# A minibinder interface with a Catenulispora SCP2 domain

The target is an SCP2 domain-containing protein from Catenulispora.

Target sequence: MSETAGNTGLPMELAGADPNALAGMVGQLSDAELRAVLADPALRDQVLDEIFRRMGDHFRADKAKGQTVAVHFVITGGPDGAKNAYQAFIKDGVCTTSKELTEHPRATITADGVPFLRLVTGGAGGVELFLKGKLKVGGDMMFAASVAGWFAIPGGK

Starting binder sequence: SREERLERIKELLRRIAELQPKAFQKQYPGLSPEEAQAELAKRPGYIPKAKLERMAEEIKDENILEDFEEFLREAVEFLESEIAQ

All structures and binding effects described here are computed, and none has been measured.

## The binder loop at position 32

Step 1 swaps S to T at position 32 of the binder. With this swap installed, the design is predicted to be a poorer binder than the parent, meaning the best design so far. S32 lies in a loop and makes no lasting contact with the target, and the T32 variant cannot be placed on the target with confidence. The contacts do not explain the loss, and the starting design remains the parent.

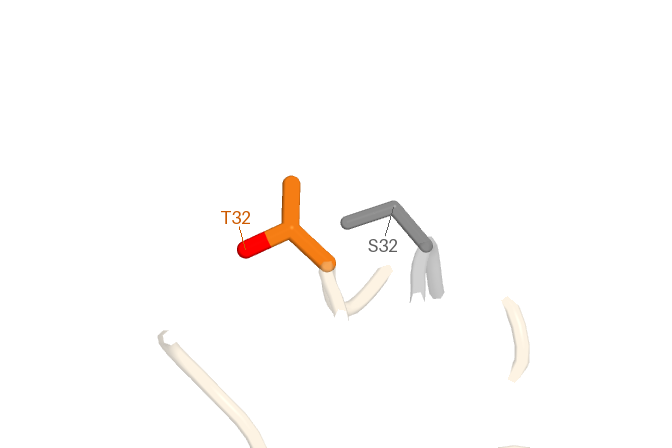
S to T at position 32, with the old side chain in gray and the new one in orange; target residues, blue in close-ups, are too distant to appear here. Only one of the repeated predictions is pictured each time, with dashes for its possible hydrogen bonds; the text goes by what most predictions agree on, which may be fewer bonds.

## Helix 4 and a contact from helix 1

Step 2 combines Q to I at position 20 with E to W at position 74, and the pair makes the predicted binding far worse. In the parent, Q20 of helix 1 grazes target L131, while E74 of helix 4 rests against target V127. The variant has no reliable bound model. A bulky indole may fit poorly beside V127, but the effects of the two swaps cannot be separated. Neither is kept.

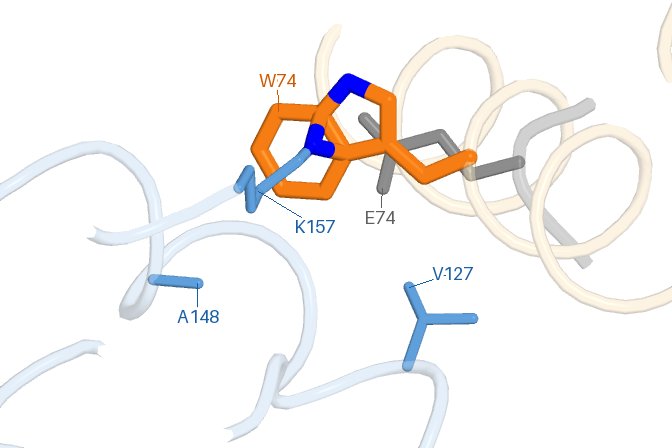
E to W at position 74, with target V127, A148 and K157.

Step 3 pairs D to L at position 67 with E to V at position 74, which is expected to weaken the complex. Binder D67 lies against target S146 and hydrogen-bonds to it, and binder E74 meets target V127. Both swaps replace an acidic side chain on helix 4 with a hydrocarbon, and the resulting binding mode is uncertain. The loss of polar character may matter at either site, so neither swap can be singled out. The parent stands.

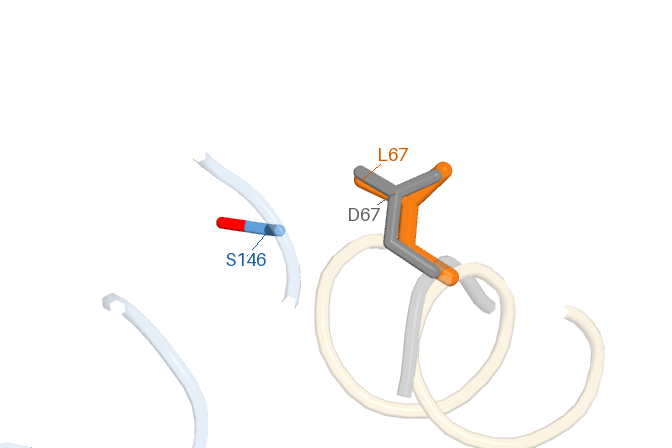
D to L at position 67, with target S146.

Step 4 makes two swaps, F to E at position 71 and L to E at position 79, and they sharply reduce the computed affinity. In the parent, F71 sits in a nonpolar patch formed by target V127, F130, M141 and A145, and L79 leans on target L131. No dependable complex emerges for the variant. Burying carboxylates against such surfaces is a likely cost, although the share of each swap is unknown. Both are dropped.

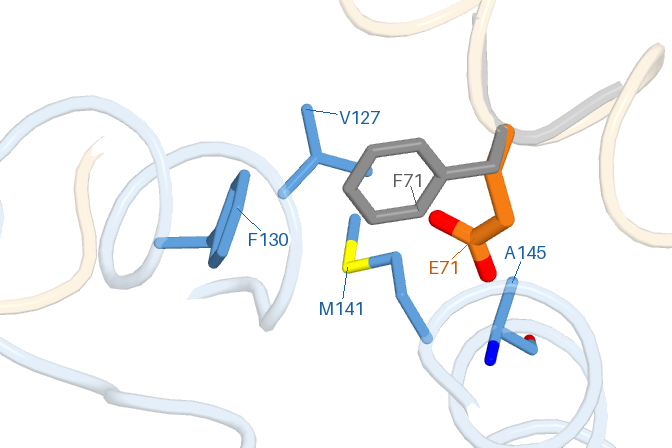
F to E at position 71, with the variant laid onto the parent's pose beside target V127, F130, M141 and A145.

Step 5 swaps D to T at position 67, and if tested it should come out about level with the parent. T67 still lies against target S146 but lacks the hydrogen bond that D67 makes. Elsewhere, binder Q20 gains a hydrogen bond to the backbone of target L131, and binder R43 meets target G133 while approaching the like charge of target K134. Binder F71 loses contact with target M141. These changes may offset one another, and the bond to S146 appears dispensable. The parent keeps D67.

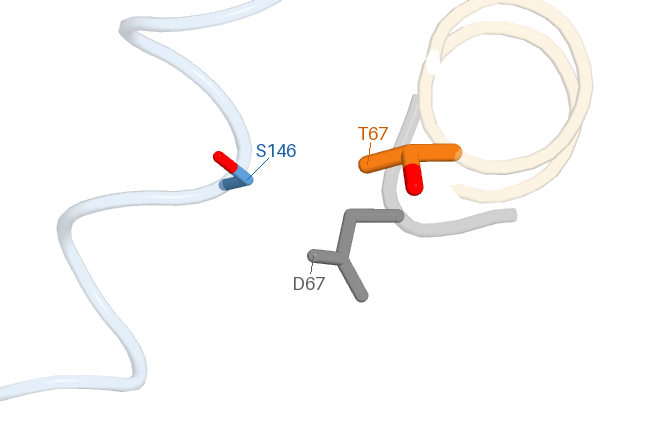
D to T at position 67, with target S146.

Step 6 considers F to M at position 71. Relative to the parent, the modelled affinity is greatly lowered. The contacts of F71 with target V127, F130, M141 and A145 give way to an uncertain placement of the whole binder. Methionine is hydrophobic but flexible and lacks a flat ring, which suggests that nonpolar character alone does not satisfy this patch. F71 stays.

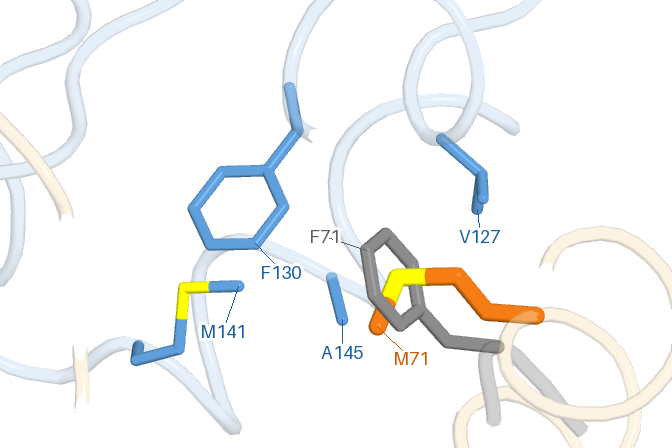
F to M at position 71, with target V127, F130, M141 and A145.

Step 7 installs F to Y at position 68, and the result is predicted to be a much inferior binder. F68, on helix 4, presses against target M142, whereas the Y68 variant has no well-defined bound arrangement. Tyrosine adds only a hydroxyl, which may lack room or a hydrogen-bonding partner near the methionine. The swap is discarded.

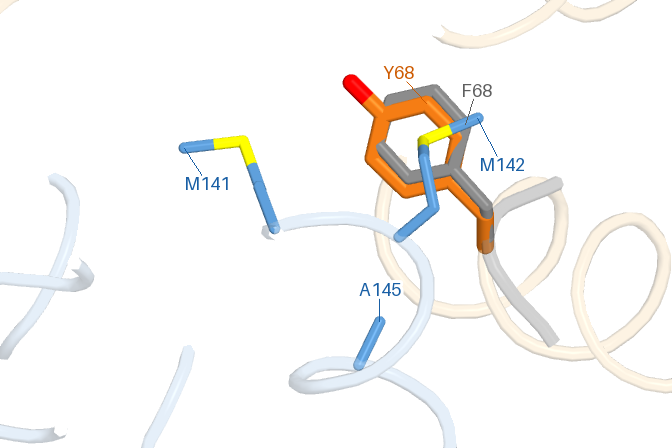
F to Y at position 68, with target M141, M142 and A145.

Step 8, F to L at position 71, makes the design bind far worse in the prediction. The model gives no trustworthy contacts for L71. Leucine is nonpolar and suits a helix, but it is shorter than phenylalanine and branched. It probably cannot cover the surface that the ring spans between target V127 and F130 on one helix and M141 and A145 on another. The parent is unchanged.

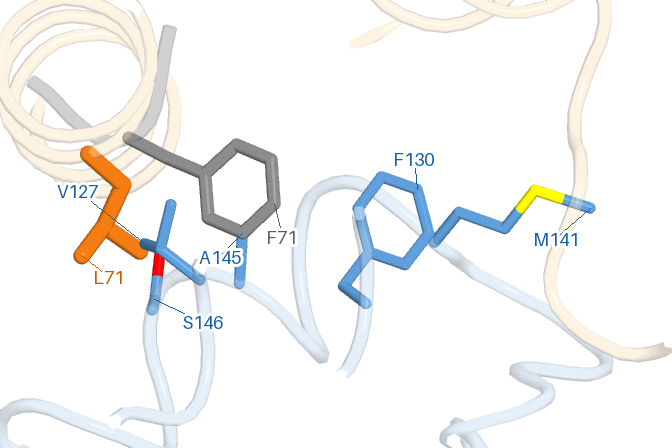
F to L at position 71, with target V127, F130, M141, A145 and S146.

Step 9 swaps F to Q at position 71 and is expected to weaken the complex severely. The ring that meets target F130 and its nonpolar neighbours becomes a polar amide, and the binder's position on the target is no longer clear. The amide would plausibly shed water without finding side chains to hydrogen-bond with. F71 is retained.

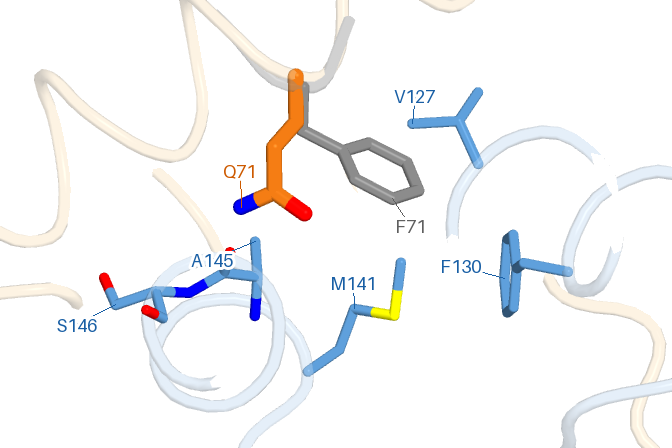
F to Q at position 71, with the variant laid onto the parent's pose beside target V127, F130, M141, A145 and S146.

Step 10, F to Y at position 78, weakens the predicted affinity. In the parent, F78 extends from helix 4 across target E128, L131 and K132, but the Y78 variant is not docked with confidence. The phenyl ring probably suits L131 and the aliphatic stems of the two charged residues, and their polar ends appear to offer no net reward for a hydroxyl. The swap is not kept.

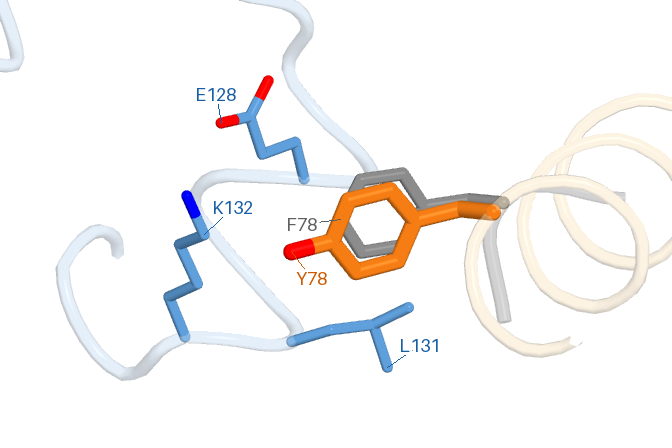
F to Y at position 78, with target E128, L131 and K132.

Step 11 swaps F to Y at position 71, and the variant is expected to come out far behind the parent if tested. Although the aromatic ring is preserved, no reliable model shows it seated among target V127, F130, M141 and A145 as F71 is. The site seems to have little tolerance for added length or polarity at the ring's tip. The starting design is still the parent.

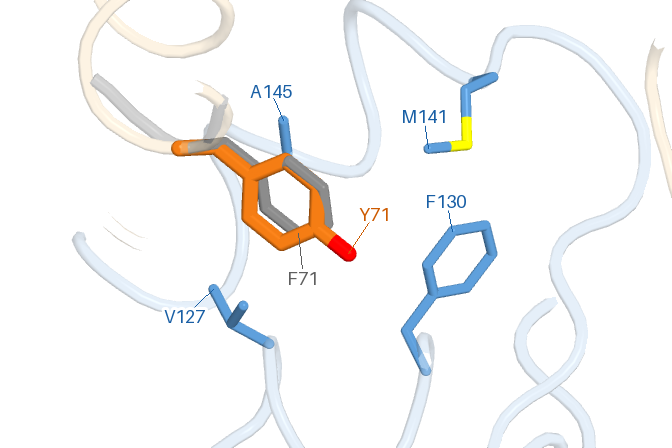
F to Y at position 71, with the variant laid onto the parent's pose beside target V127, F130, M141 and A145.

Step 12 turns to L to F at position 79. Compared with the parent, the computed affinity is lowered. Binder L79 contacts target L131, and with F79 the bound geometry becomes uncertain. Since binder F78 already meets the same leucine, a second ring may crowd this end of helix 4. L79 stays.

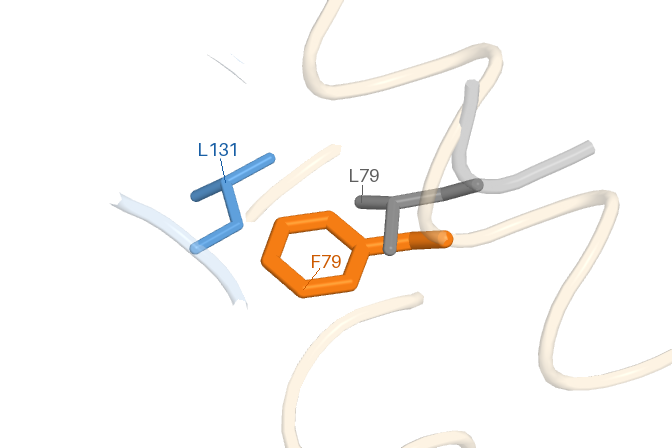
L to F at position 79, with target L131.

## Helix 3, the loop at position 45 and the face of helix 4

Step 13 installs M to A at position 55, giving what is predicted to be a superior binder. M55, on helix 3, only brushes target M141 and M142, whereas A55 settles against M142. The smaller residue thus makes the firmer contact, possibly because removing a long, flexible side chain lets the two surfaces fit more closely. The A55 design becomes the parent.

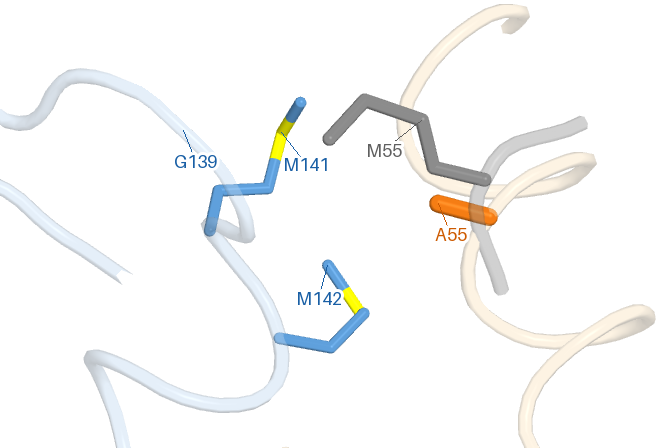
M to A at position 55, with target G139, M141 and M142.

Step 14, G to Q at position 45, makes the new parent bind worse in the model. G45 sits in a binder loop in glancing contact with target F130, and Q45 instead lies against target K136. The added contact brings no net benefit in this parent, and the contacts alone do not show why. The parent keeps G45.

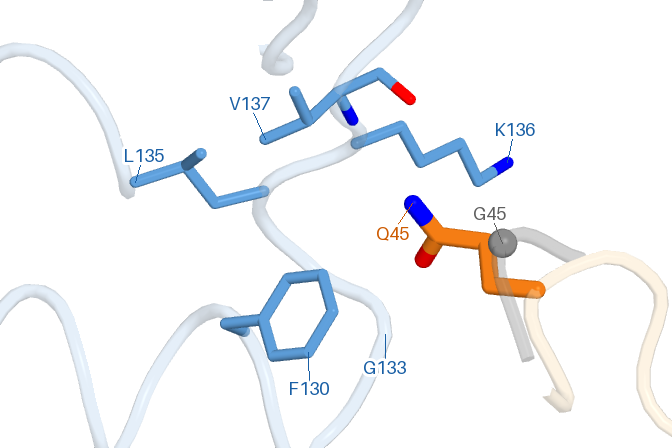
G to Q at position 45, with target F130, G133, L135, K136 and V137.

Step 15 swaps A to E at position 75 and is expected to weaken the complex greatly. A75 lies on helix 4 between binder F71 and F78, just within reach of target V127 and L131. The E75 variant yields no convincing bound structure. A larger, charged side chain probably fits badly against these nonpolar residues, and nearby target E128 may repel it. A75 is retained.

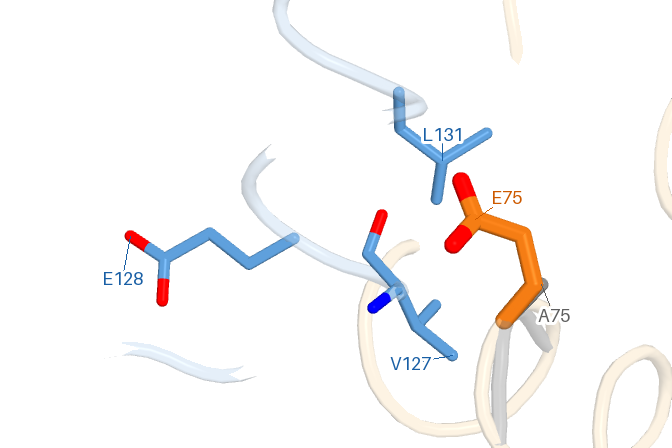
A to E at position 75, with the variant laid onto the parent's pose beside target V127, E128 and L131.

Step 16 combines L to M at position 52 with R to K at position 54, and the pair improves the predicted affinity. Both positions are on helix 3. L52 rests on target M141, while M52 makes only light contact with M141 and M142. Neither R54 nor K54 engages the target consistently. Elsewhere, binder Q20 and R43 gain hydrogen bonds to the backbone of target L131 and K132, respectively. The benefit may come from a small shift in how the binder sits, but it cannot be assigned to either swap. Both are carried forward with A55.

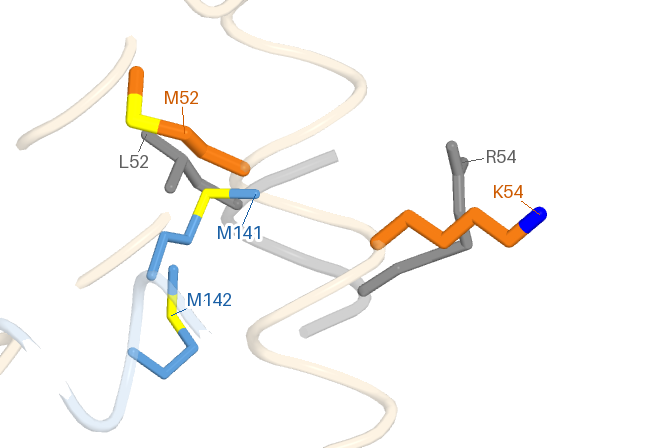
L to M at position 52 and R to K at position 54, with target M141 and M142.

Step 17 considers G to Q at position 45 in the parent carrying M52, K54 and A55. Relative to that parent, the modelled affinity is raised. G45 skims target F130 and K136, whereas Q45 lies against target L131 and G133. Binder A56 gains contact with target M142, and two contacts seen in the starting design return: the hydrogen bond from binder D61 to target Q67, and binder F71 against target M141. The backbone hydrogen bonds gained in step 16 disappear, as does a contact between binder K51 and target M141.

The same swap lowers predicted affinity in step 14, where the glutamine meets target K136 instead. The two parents differ only at positions 52 and 54, which suggests that the helix 3 swaps alter where this loop can settle. Q45 is kept.

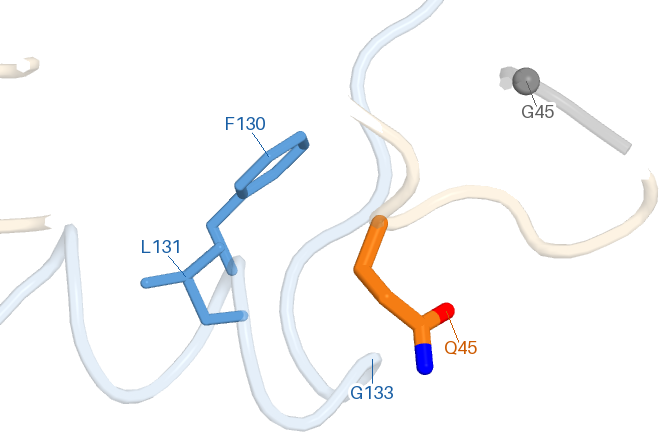
G to Q at position 45, with the parent laid onto the new pose beside target F130, L131 and G133.

## The assembled interface

The best design is the product of step 17, and it is predicted to bind far better than the starting design, with a confidently modelled interface. It carries G to Q at position 45, L to M at position 52, R to K at position 54 and M to A at position 55.

Final binder sequence: SREERLERIKELLRRIAELQPKAFQKQYPGLSPEEAQAELAKRPQYIPKAKMEKAAEEIKDENILEDFEEFLREAVEFLESEIAQ

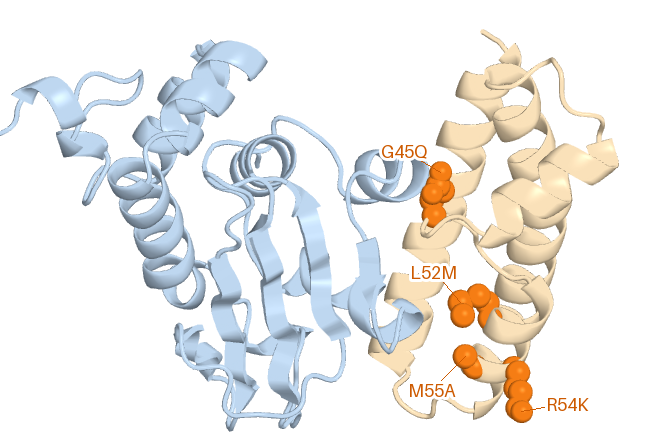
The whole final complex, with the target in pale blue, the binder in pale orange and the side chains that differ from the start as orange spheres.

## What the target surface favors

The predictions favor a binder that lays a closely fitted nonpolar helix face across target V127, F130, L131, M141, M142 and A145. Position 71 needs phenylalanine: methionine, leucine, glutamine and tyrosine each cause a large predicted loss. Phenylalanine is also preferred to tyrosine at position 68, against target M142, and at position 78, against target E128, L131 and K132. Leucine is preferred to phenylalanine at position 79, and a small alanine is strongly preferred to glutamate at position 75. Binder I47, I59 and I64 extend the nonpolar contact over target F130, M141, M142 and F143, although no step varies them.

Polar contacts include the hydrogen bonds from binder D61 to target Q67 and from binder D67 to target S146, with threonine serving about as well at position 67. Binder E74 stays against target V127, and its hydrophobic replacements fare worse, though they are seen only alongside other swaps.

The predicted gains arise outside helix 4. They favor alanine at position 55 against target M142, M52 and K54 as a pair, and glutamine at position 45 against target L131 and G133 once that pair is present. The predictions argue against adding charge, hydroxyl groups or bulk to the nonpolar face of helix 4, and against assuming that a loop swap behaves alike in different parents.